# Fitting a nanobody to a haloarchaeal death domain-containing protein

How can a binder cover aromatic and aliphatic side chains without stranding the charged groups between them? That was the problem posed by a largely helical, glutamate-bearing site on a death domain-containing protein from Haloarculaceae.

Target sequence, possibly a single domain: MDPLTPFDDDLIEQAAAEAGLDAVTLRERLVDHHDHAATTPGIDELVMEWRRFLPYEPLVERTADAYLLAVESSIWTEFGQQLSLSDTELRAIKSVHDAQARRVVDGSNFDGYDAMVLRR

Starting nanobody: QVQLQESGGGLVQPGGSLRLSCAASGLTDGIYVMSWYRQAPGKERELVATTLNYGGVAQYADSVKGRFTISRDNAKNTVSLQMNSLKPEDTAVYYCNLEQRSGGYEEDYWGQGTQVTVSS

Predicted structure:
């Protein structure tokens, strides 16, 4: 099961080029983020718990392939710390998630939060 | 069986600092809501700070925002509360709480409490 199924290849390639990263490296970092989210609680449980715990509604849209989430930037910062990502790597991952989410729904749905796309 | 052990309480002057720690043992994989509560004599137990063990954002009671910081070390299964600018009103027994959420089962675990006394 490919954790990158929700992402368009052209967005990944563009984000890698803009960040000065090798596209293979960016794909690996995207998989690392997904696997971290999926391994211990599972994606469905994580989304459910965020919806219960957070003081706002994080779930923007549910598609056949993905959850589209609105998250505070601190949630992304924590993933970056847990995965030991450089600032460049974290920004590139976030840009792929944001660009992909905006292909699916209008950006106003994120209401100033960062987008996160998790494979379901 | 999950067990929680608090430490770090004590007597401190107003304006001082303490760091509480809660070590958890017997954990299984899953999502845990990790919290600190406190109870002053004659008062109800109140939530002080809470976070998730996974991708969560810390939340605080209004009375401690800016002064207290919850943090966690998942490798050691510990949660800590850094308490700065302590006031006499912070005097209470502080309890670590850990709520396991997985597979539709929710279990709630408490430590024995540690006394914090803020007095001249």
């Amino acid at each position: 099961m490919d954790p990158l199924t929700p992402f368009d290849d052209d967005l990944i390639e563009q984000a890698a080029a803009e960040a000065g990263l090798d596209a293979v490296t960016l794909r690996e970092r995207l998989v690392d983020h997904h696997d971290h989210a999926a391994t211990t609680p599972g994606i469905d449980e994580l989304v459910m718990e965020w919806r219960r715990f957070l003081p706002y509604e994080p779930l923007v849209e549910r598609t056949a392939d993905a959850y589209l989430l609105a998250v505070e930037s601190s949630i992304w910062t924590e993933f970056g710390q847990q995965l030991s990502l450089s600032d460049t790597e974290l920004r590139a991952i976030k840009s792929v998630h944001d660009a992909q989410a905006r292909r699916v729904v209008d950006g106003s749905n994120f209401d100033g939060y960062d987008a996160m796309v998790l494979r379901r | 069986q999950v067990q929680l052990q608090e430490s770090g309480g004590g007597l401190v002057q107003p304006g001082g600092s303490l760091r509480l720690s809660c070590a958890a043992s017997g954990l299984t994989d899953g999502i845990y809501v990790m919290s600190w509560y406190r109870q002053a004599p004659g008062k109800e137990r109140e939530l002080v700070a809470t976070t998730l063990n996974y991708g969560g954002v810390a939340q605080y009671a209004d009375s401690v925002k800016g002064r207290f910081t919850i943090s966690r070390d998942n490798a050691k299964n510990t949660v800590s509360l850094q308490m700065n600018s302590l006031k006499p009103e912070d005097t209470a027994v502080y309890y670590c709480n850990l709520e396991q959420r997985s597979g539709g089962y929710e279990e709630d675990y408490w430590g024995q409490g540690t006394q914090v006394t803020v007095s001249s």

All structures and binding outcomes here came from computation, not measurement. Numbering runs sequentially along each chain, without an antibody scheme.

Initially, the nanobody's Val33, Thr50, Leu52 and Gln59 gathered around target Phe53, while its Arg72 and Arg101 paired with target Glu78 and Glu49. Each candidate carried substitutions in the nanobody and was compared with the incumbent, the best design up to that point.

## G30T and G55K

With G30T in CDR1 and G55K in CDR2, predicted binding was weaker. Gly30 had made no steady contact, while the Gly55 backbone had hydrogen-bonded to target Trp50. The candidate had no reliable pose. Glycine permits turns that other residues resist, so either replacement may have strained its loop.

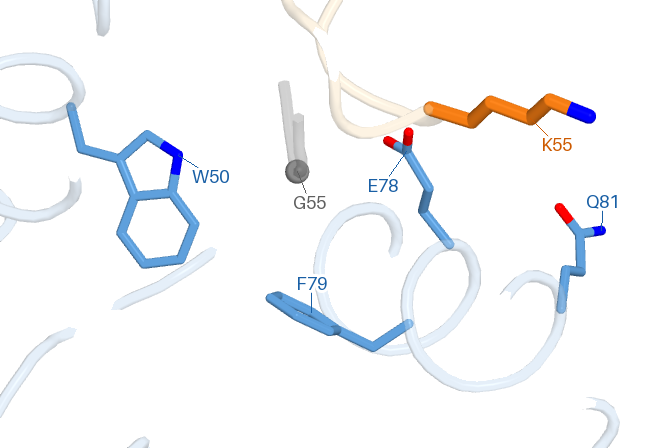
G55K overlaid on the earlier pose near target Trp50, Glu78 and Phe79, with the old side chain gray, the new one orange and target residues blue. Each close-up shows one of several predicted models, with close polar atoms joined by dashes; the text follows the consensus of the predictions, so the two can differ.

## D29N, V57H and R101N

D29N, V57H and R101N together brought a predicted loss. Asp29 had rested on target Thr40, Val57 on target Ile75, and Arg101 had formed a salt bridge with target Glu49. No placement was convincing. Neutral asparagine could not preserve that bridge, and histidine may have suited the nonpolar Ile75 poorly.

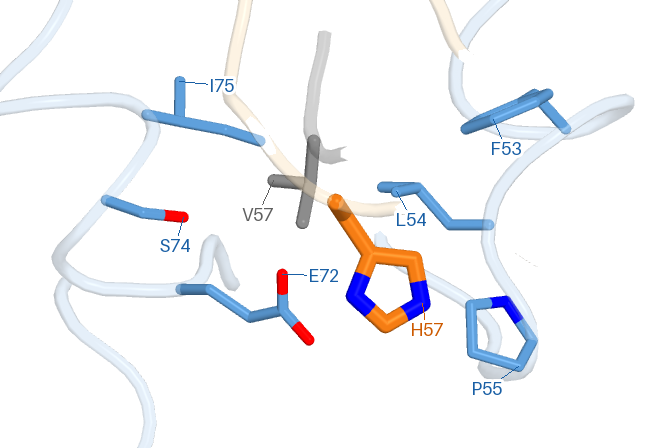
V57H near target Phe53, Leu54 and Ile75.

## D29S, G30A and T51S

The modelled interface deteriorated with D29S, G30A and T51S. Asp29 had leaned on target Thr40, Thr51 had grazed target Phe53, and Gly30 had lacked a steady partner. With the new pose uncertain, these modest contacts offered little explanation.

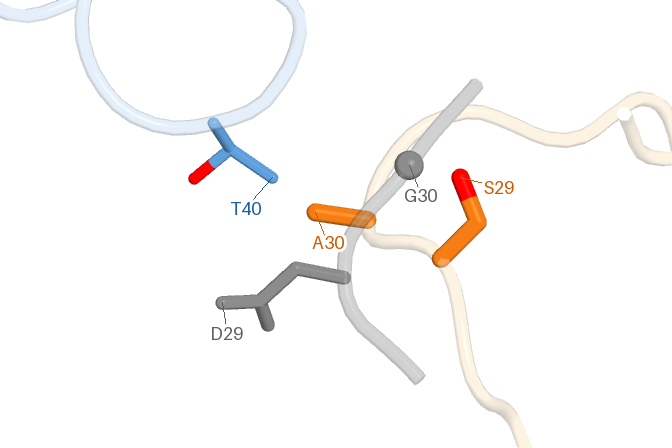
G30A and D29S superposed on the earlier pose beside target Thr40.

## Y54F and A58T

Y54F and A58T, both in CDR2, produced a predicted gain and became part of a new incumbent. Tyr54 had hydrogen-bonded to the backbone of target His36 and Ala37. Phenylalanine gave up that bonding but stayed against those residues and target Leu46, and also reached target Phe79. Position 58 made no steady contact before or after.

Nearby, the nanobody's Gly56 gained a backbone hydrogen bond to target Glu78 and its Val57 met target Phe53, while Gly55 released target Trp50 and Ile31 left target Glu45. Nonpolar packing may have outweighed the hydroxyl's value, though A58T could have contributed.

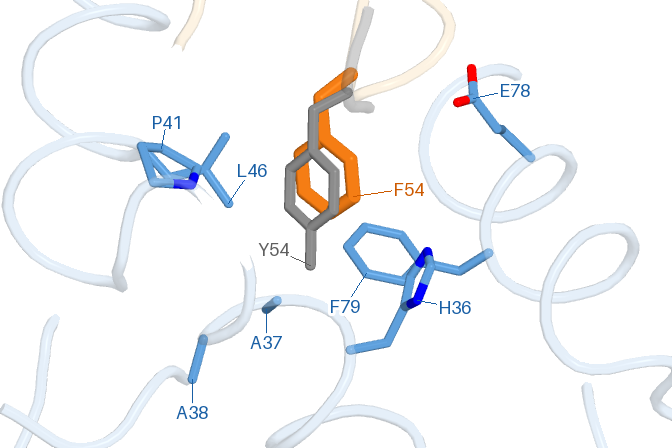
Y54F among target His36, Ala37, Leu46 and Phe79.

## D29G, G30L and L52V

Predicted binding was much weaker with D29G, G30L and L52V, and the binding geometry was unresolved. Asp29 had contacted target Thr40, which Gly30 only brushed, and Leu52 had lain against target Phe53. Shorter valine may have fallen short of that ring, or moving the glycine may have reshaped CDR1.

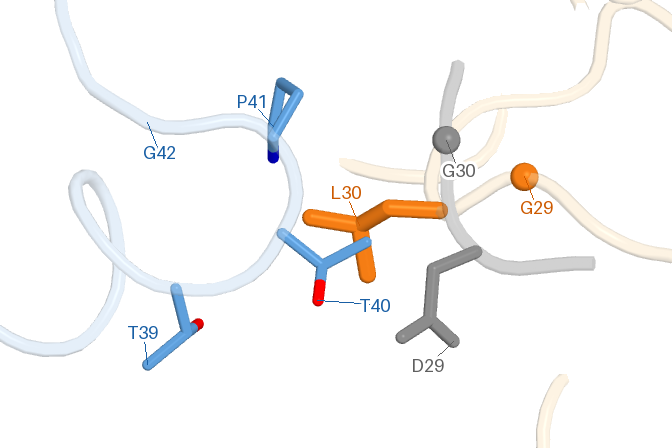
G30L and D29G laid onto the earlier pose near target Thr39, Thr40 and Pro41.

## V33A and S102R

Pairing V33A with S102R led to a large predicted loss. Val33 had helped cover target Phe53, whereas Ser102 in CDR3 had no stable partner. No trustworthy pose emerged. Alanine plausibly left a gap beside the ring, but the arginine's effect could not be separated.

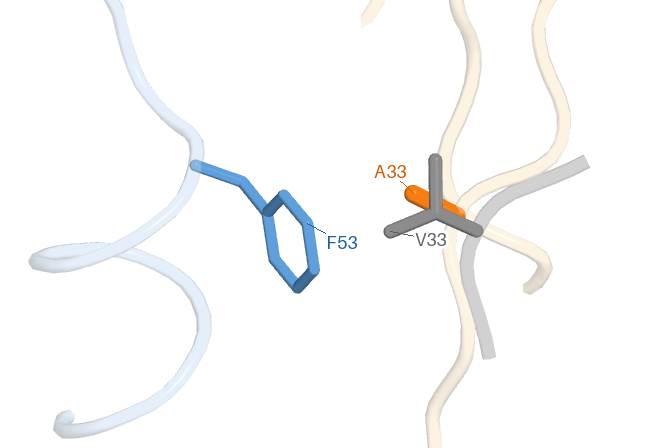
V33A beside target Phe53.

## L52N and G55A

L52N with G55A was predicted to be very harmful. In the incumbent, Leu52 contacted target Phe53 and the Gly55 backbone hydrogen-bonded to target Glu78. The candidate could not be placed with confidence. A polar amide is a poor substitute for leucine against an aromatic ring, and alanine may have restricted the turn.

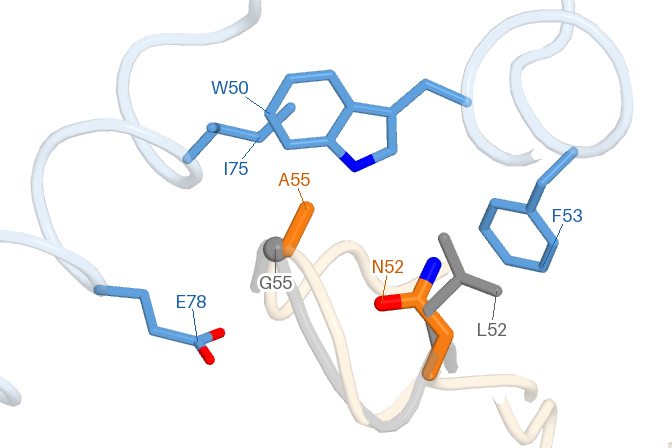
G55A and L52N overlaid on the earlier pose near target Trp50, Phe53 and Glu78.

## F54Y, T58A and S102R

F54Y, T58A and S102R weakened predicted binding. This was the starting sequence plus Arg102. Tyr54 now lay against target Thr40, away from the His36, Ala37, Leu46 and Phe79 patch that Phe54 had covered. Positions 58 and 102 still had no steady contacts, yet the salt bridges from nanobody Arg101 to target Glu49 and nanobody Glu106 to target Arg52 disappeared. The added arginine may have disturbed CDR3 indirectly.

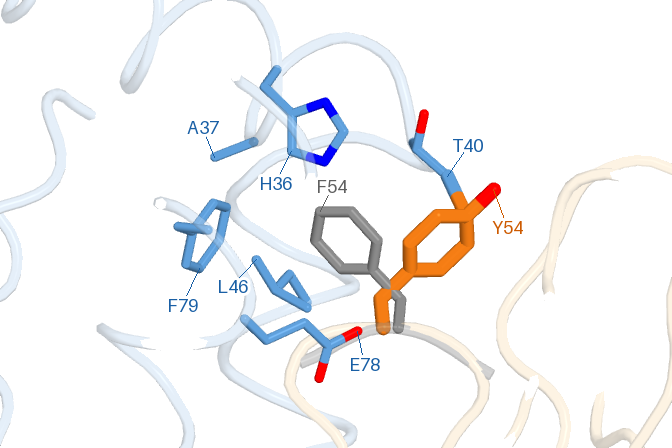
F54Y with target His36, Thr40, Leu46 and Phe79.

## V33I and F54P

The modelled interface improved with V33I and F54P, and both were carried forward. Ile33 kept valine's contact with target Phe53 while offering more nonpolar surface. Pro54 left target His36 and Ala37, retained Leu46 and Phe79, reached Thr39, and formed a backbone hydrogen bond to Trp50.

The nanobody's Ile31 gained a backbone-to-backbone hydrogen bond with target Thr40 and regained target Glu45, and its Leu52 reached target Glu49. Its Gly55 and Gly56 lost their bonds to target Glu78. Compact, rigid proline may have let the loops settle differently, although neither substitution was tested alone.

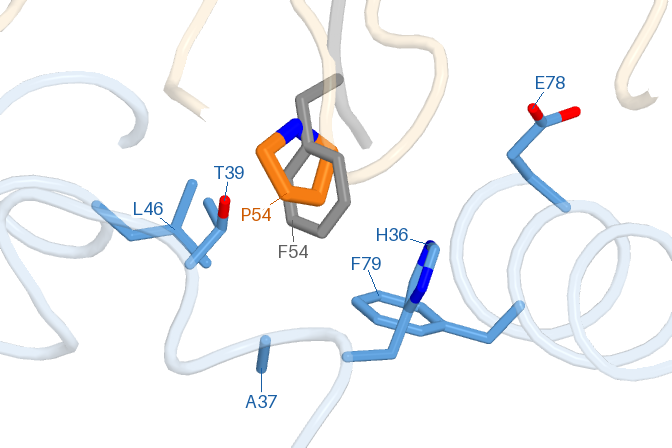
F54P near target Thr39, Leu46 and Phe79.

## N53S and V57P

A large predicted loss followed N53S and V57P. The nanobody's Asn53 had only skimmed target Glu78, while Val57 had nestled against target Phe53, Leu54 and Ile75. Without a dependable pose, the cause remained open, since either substitution could have altered the shape of CDR2.

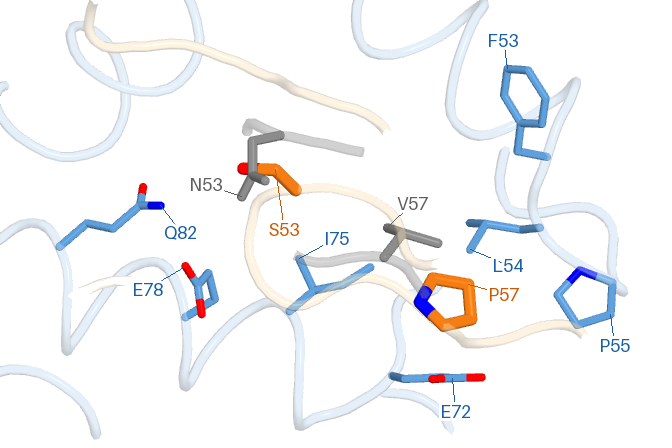
V57P and N53S near target Phe53, Leu54, Ile75 and Glu78.

## G30A and I33V

G30A and I33V made predicted binding far weaker. The incumbent's Gly30 hydrogen-bonded through its backbone to target Thr39, and Ile33 sat on target Phe53. The new arrangement was uncertain. Valine had been compatible with earlier incumbents, which cast suspicion on the alanine without isolating it.

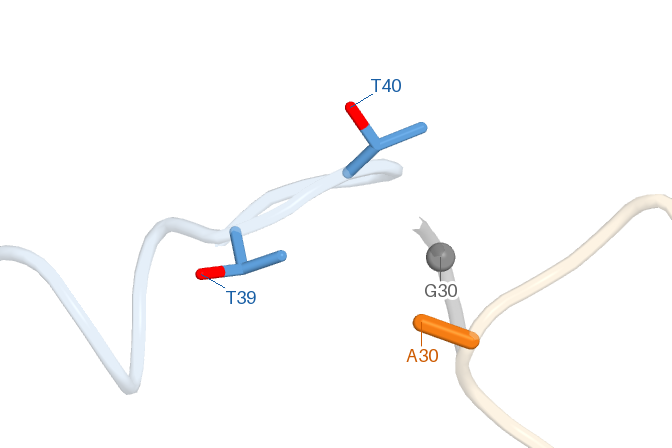
G30A beside target Thr39 and Thr40.

## I31L and N53D

With I31L and N53D, the modelled interface deteriorated sharply. Leu31 preserved isoleucine's backbone bond to target Thr40 and its packing against target Pro41, Glu45 and Leu46, and added Glu49. Asp53, however, placed a negative charge near target Glu78, where asparagine had been neutral. The nanobody's Val57 gained target Trp50, while its Arg101 lost packing against target Glu49. Charge repulsion was the likeliest explanation, though leucine may have shared responsibility.

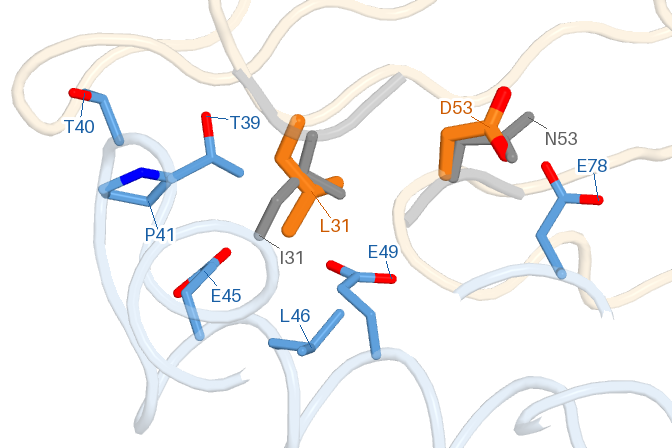
I31L and N53D with target Thr40, Leu46, Glu49 and Glu78.

## I31Y and I33Y

I31Y and I33Y were predicted to be strongly harmful together. Ile31 had fitted against target Pro41, Glu45 and Leu46 while bonding to the Thr40 backbone, and Ile33 had covered target Phe53. No credible pose remained, perhaps because the bulky tyrosines crowded spaces that had accommodated isoleucine.

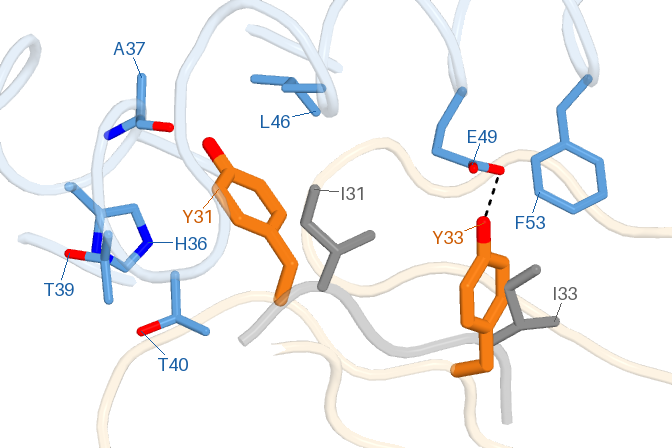
I31Y and I33Y near target Thr40, Leu46, Glu49 and Phe53.

## P54T and T58F

Predicted binding fell steeply with P54T and T58F. Pro54 had contacted target Thr39, Leu46, Trp50 and Phe79, whereas Thr58 had scarcely reached target Phe53. The pose became doubtful. Threonine would have loosened the backbone and brought a hydroxyl to a largely nonpolar patch, and phenylalanine's bulk may also have mattered.

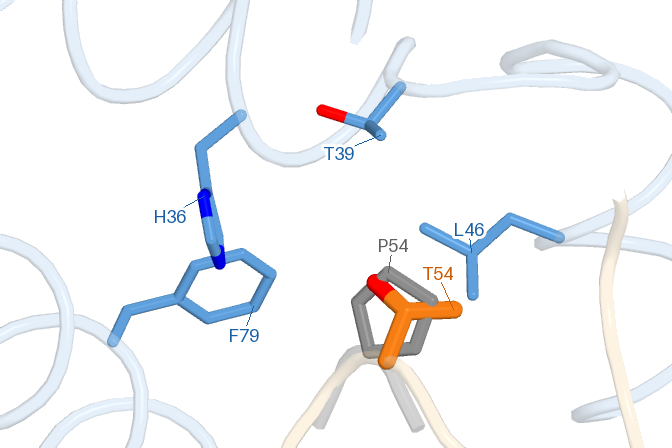
P54T near target Thr39, Leu46 and Phe79.

## V57P, Q100L and Y105T

V57P, Q100L and Y105T yielded a large predicted gain, and all entered the incumbent. Pro57 touched the same target residues as valine, namely Phe53, Leu54 and Ile75, while the nanobody's Leu52 gained target Trp50. Positions 100 and 105 in CDR3 had no steady contacts before or after.

Contacts alone did not explain so large a change, and loop stiffening or reshaping may have contributed. V57P had also accompanied N53S in a predicted loss, so its effect could not be read from either combination alone.

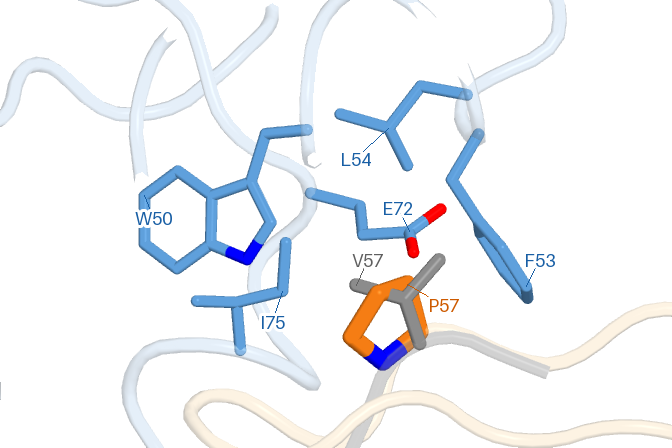
V57P among target Trp50, Phe53, Leu54 and Ile75.

## G30T and P54L

G30T and P54L resulted in much weaker predicted binding. Thr30 lay against target Thr40, without glycine's backbone bond to target Thr39. Leu54 kept the bond to target Trp50 but exchanged target Thr39, Leu46 and Phe79 for Pro41 and Glu49. The nanobody's Ile31 lost its Thr40 bond and Leu46 contact, and its Leu52 left Trp50. Both loops appeared to have slipped from their seats.

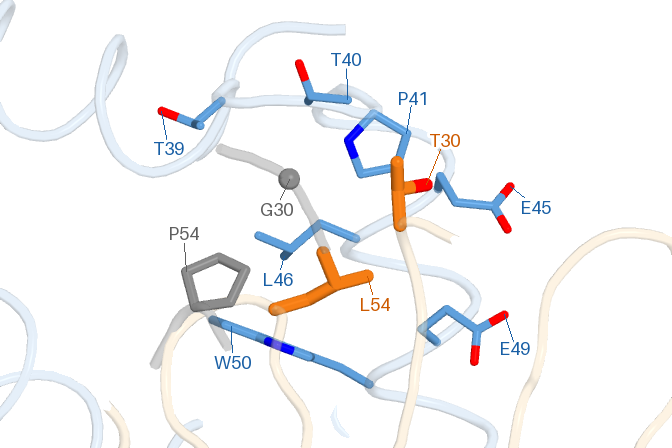
P54L and G30T near target Thr40, Pro41, Glu49 and Trp50.

## What the predictions favored

The best design was the candidate that introduced V57P, Q100L and Y105T. It also carried V33I, Y54P and A58T relative to the start, and had a confidently modelled interface with far stronger predicted binding.

Final nanobody: QVQLQESGGGLVQPGGSLRLSCAASGLTDGIYIMSWYRQAPGKERELVATTLNPGGPTQYADSVKGRFTISRDNAKNTVSLQMNSLKPEDTAVYYCNLELRSGGTEEDYWGQGTQVTVSS

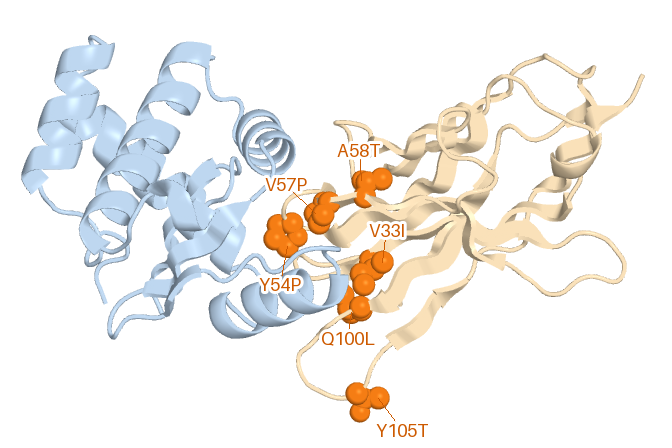
The whole final complex, with the target pale blue, the nanobody pale orange and side chains that differ from the start as orange spheres.

The predictions favored compact nonpolar side chains over the target's hydrophobic surface. The nanobody's Ile33, Leu52 and Pro57 surrounded target Phe53, supported by Thr50 and a hydrogen bond from Gln59. Its Pro54 fitted against target Leu46 and Phe79, and its Ile31 against target Pro41 and Leu46.

At the edges, the models favored backbone hydrogen bonds from nanobody Gly30 and Ile31 to target Thr39 and Thr40, and retained positive side chains at nanobody positions 72 and 101 opposite target Glu78 and Glu49.

Since substitutions always came in groups, the cautions were provisional. The predictions argued against replacing the nanobody's Gly30 or Gly55, shrinking its residues 33 or 52, placing tyrosines at 31 and 33, exchanging Pro54 for threonine or leucine, and putting a negative charge at its position 53, next to the target's Glu78.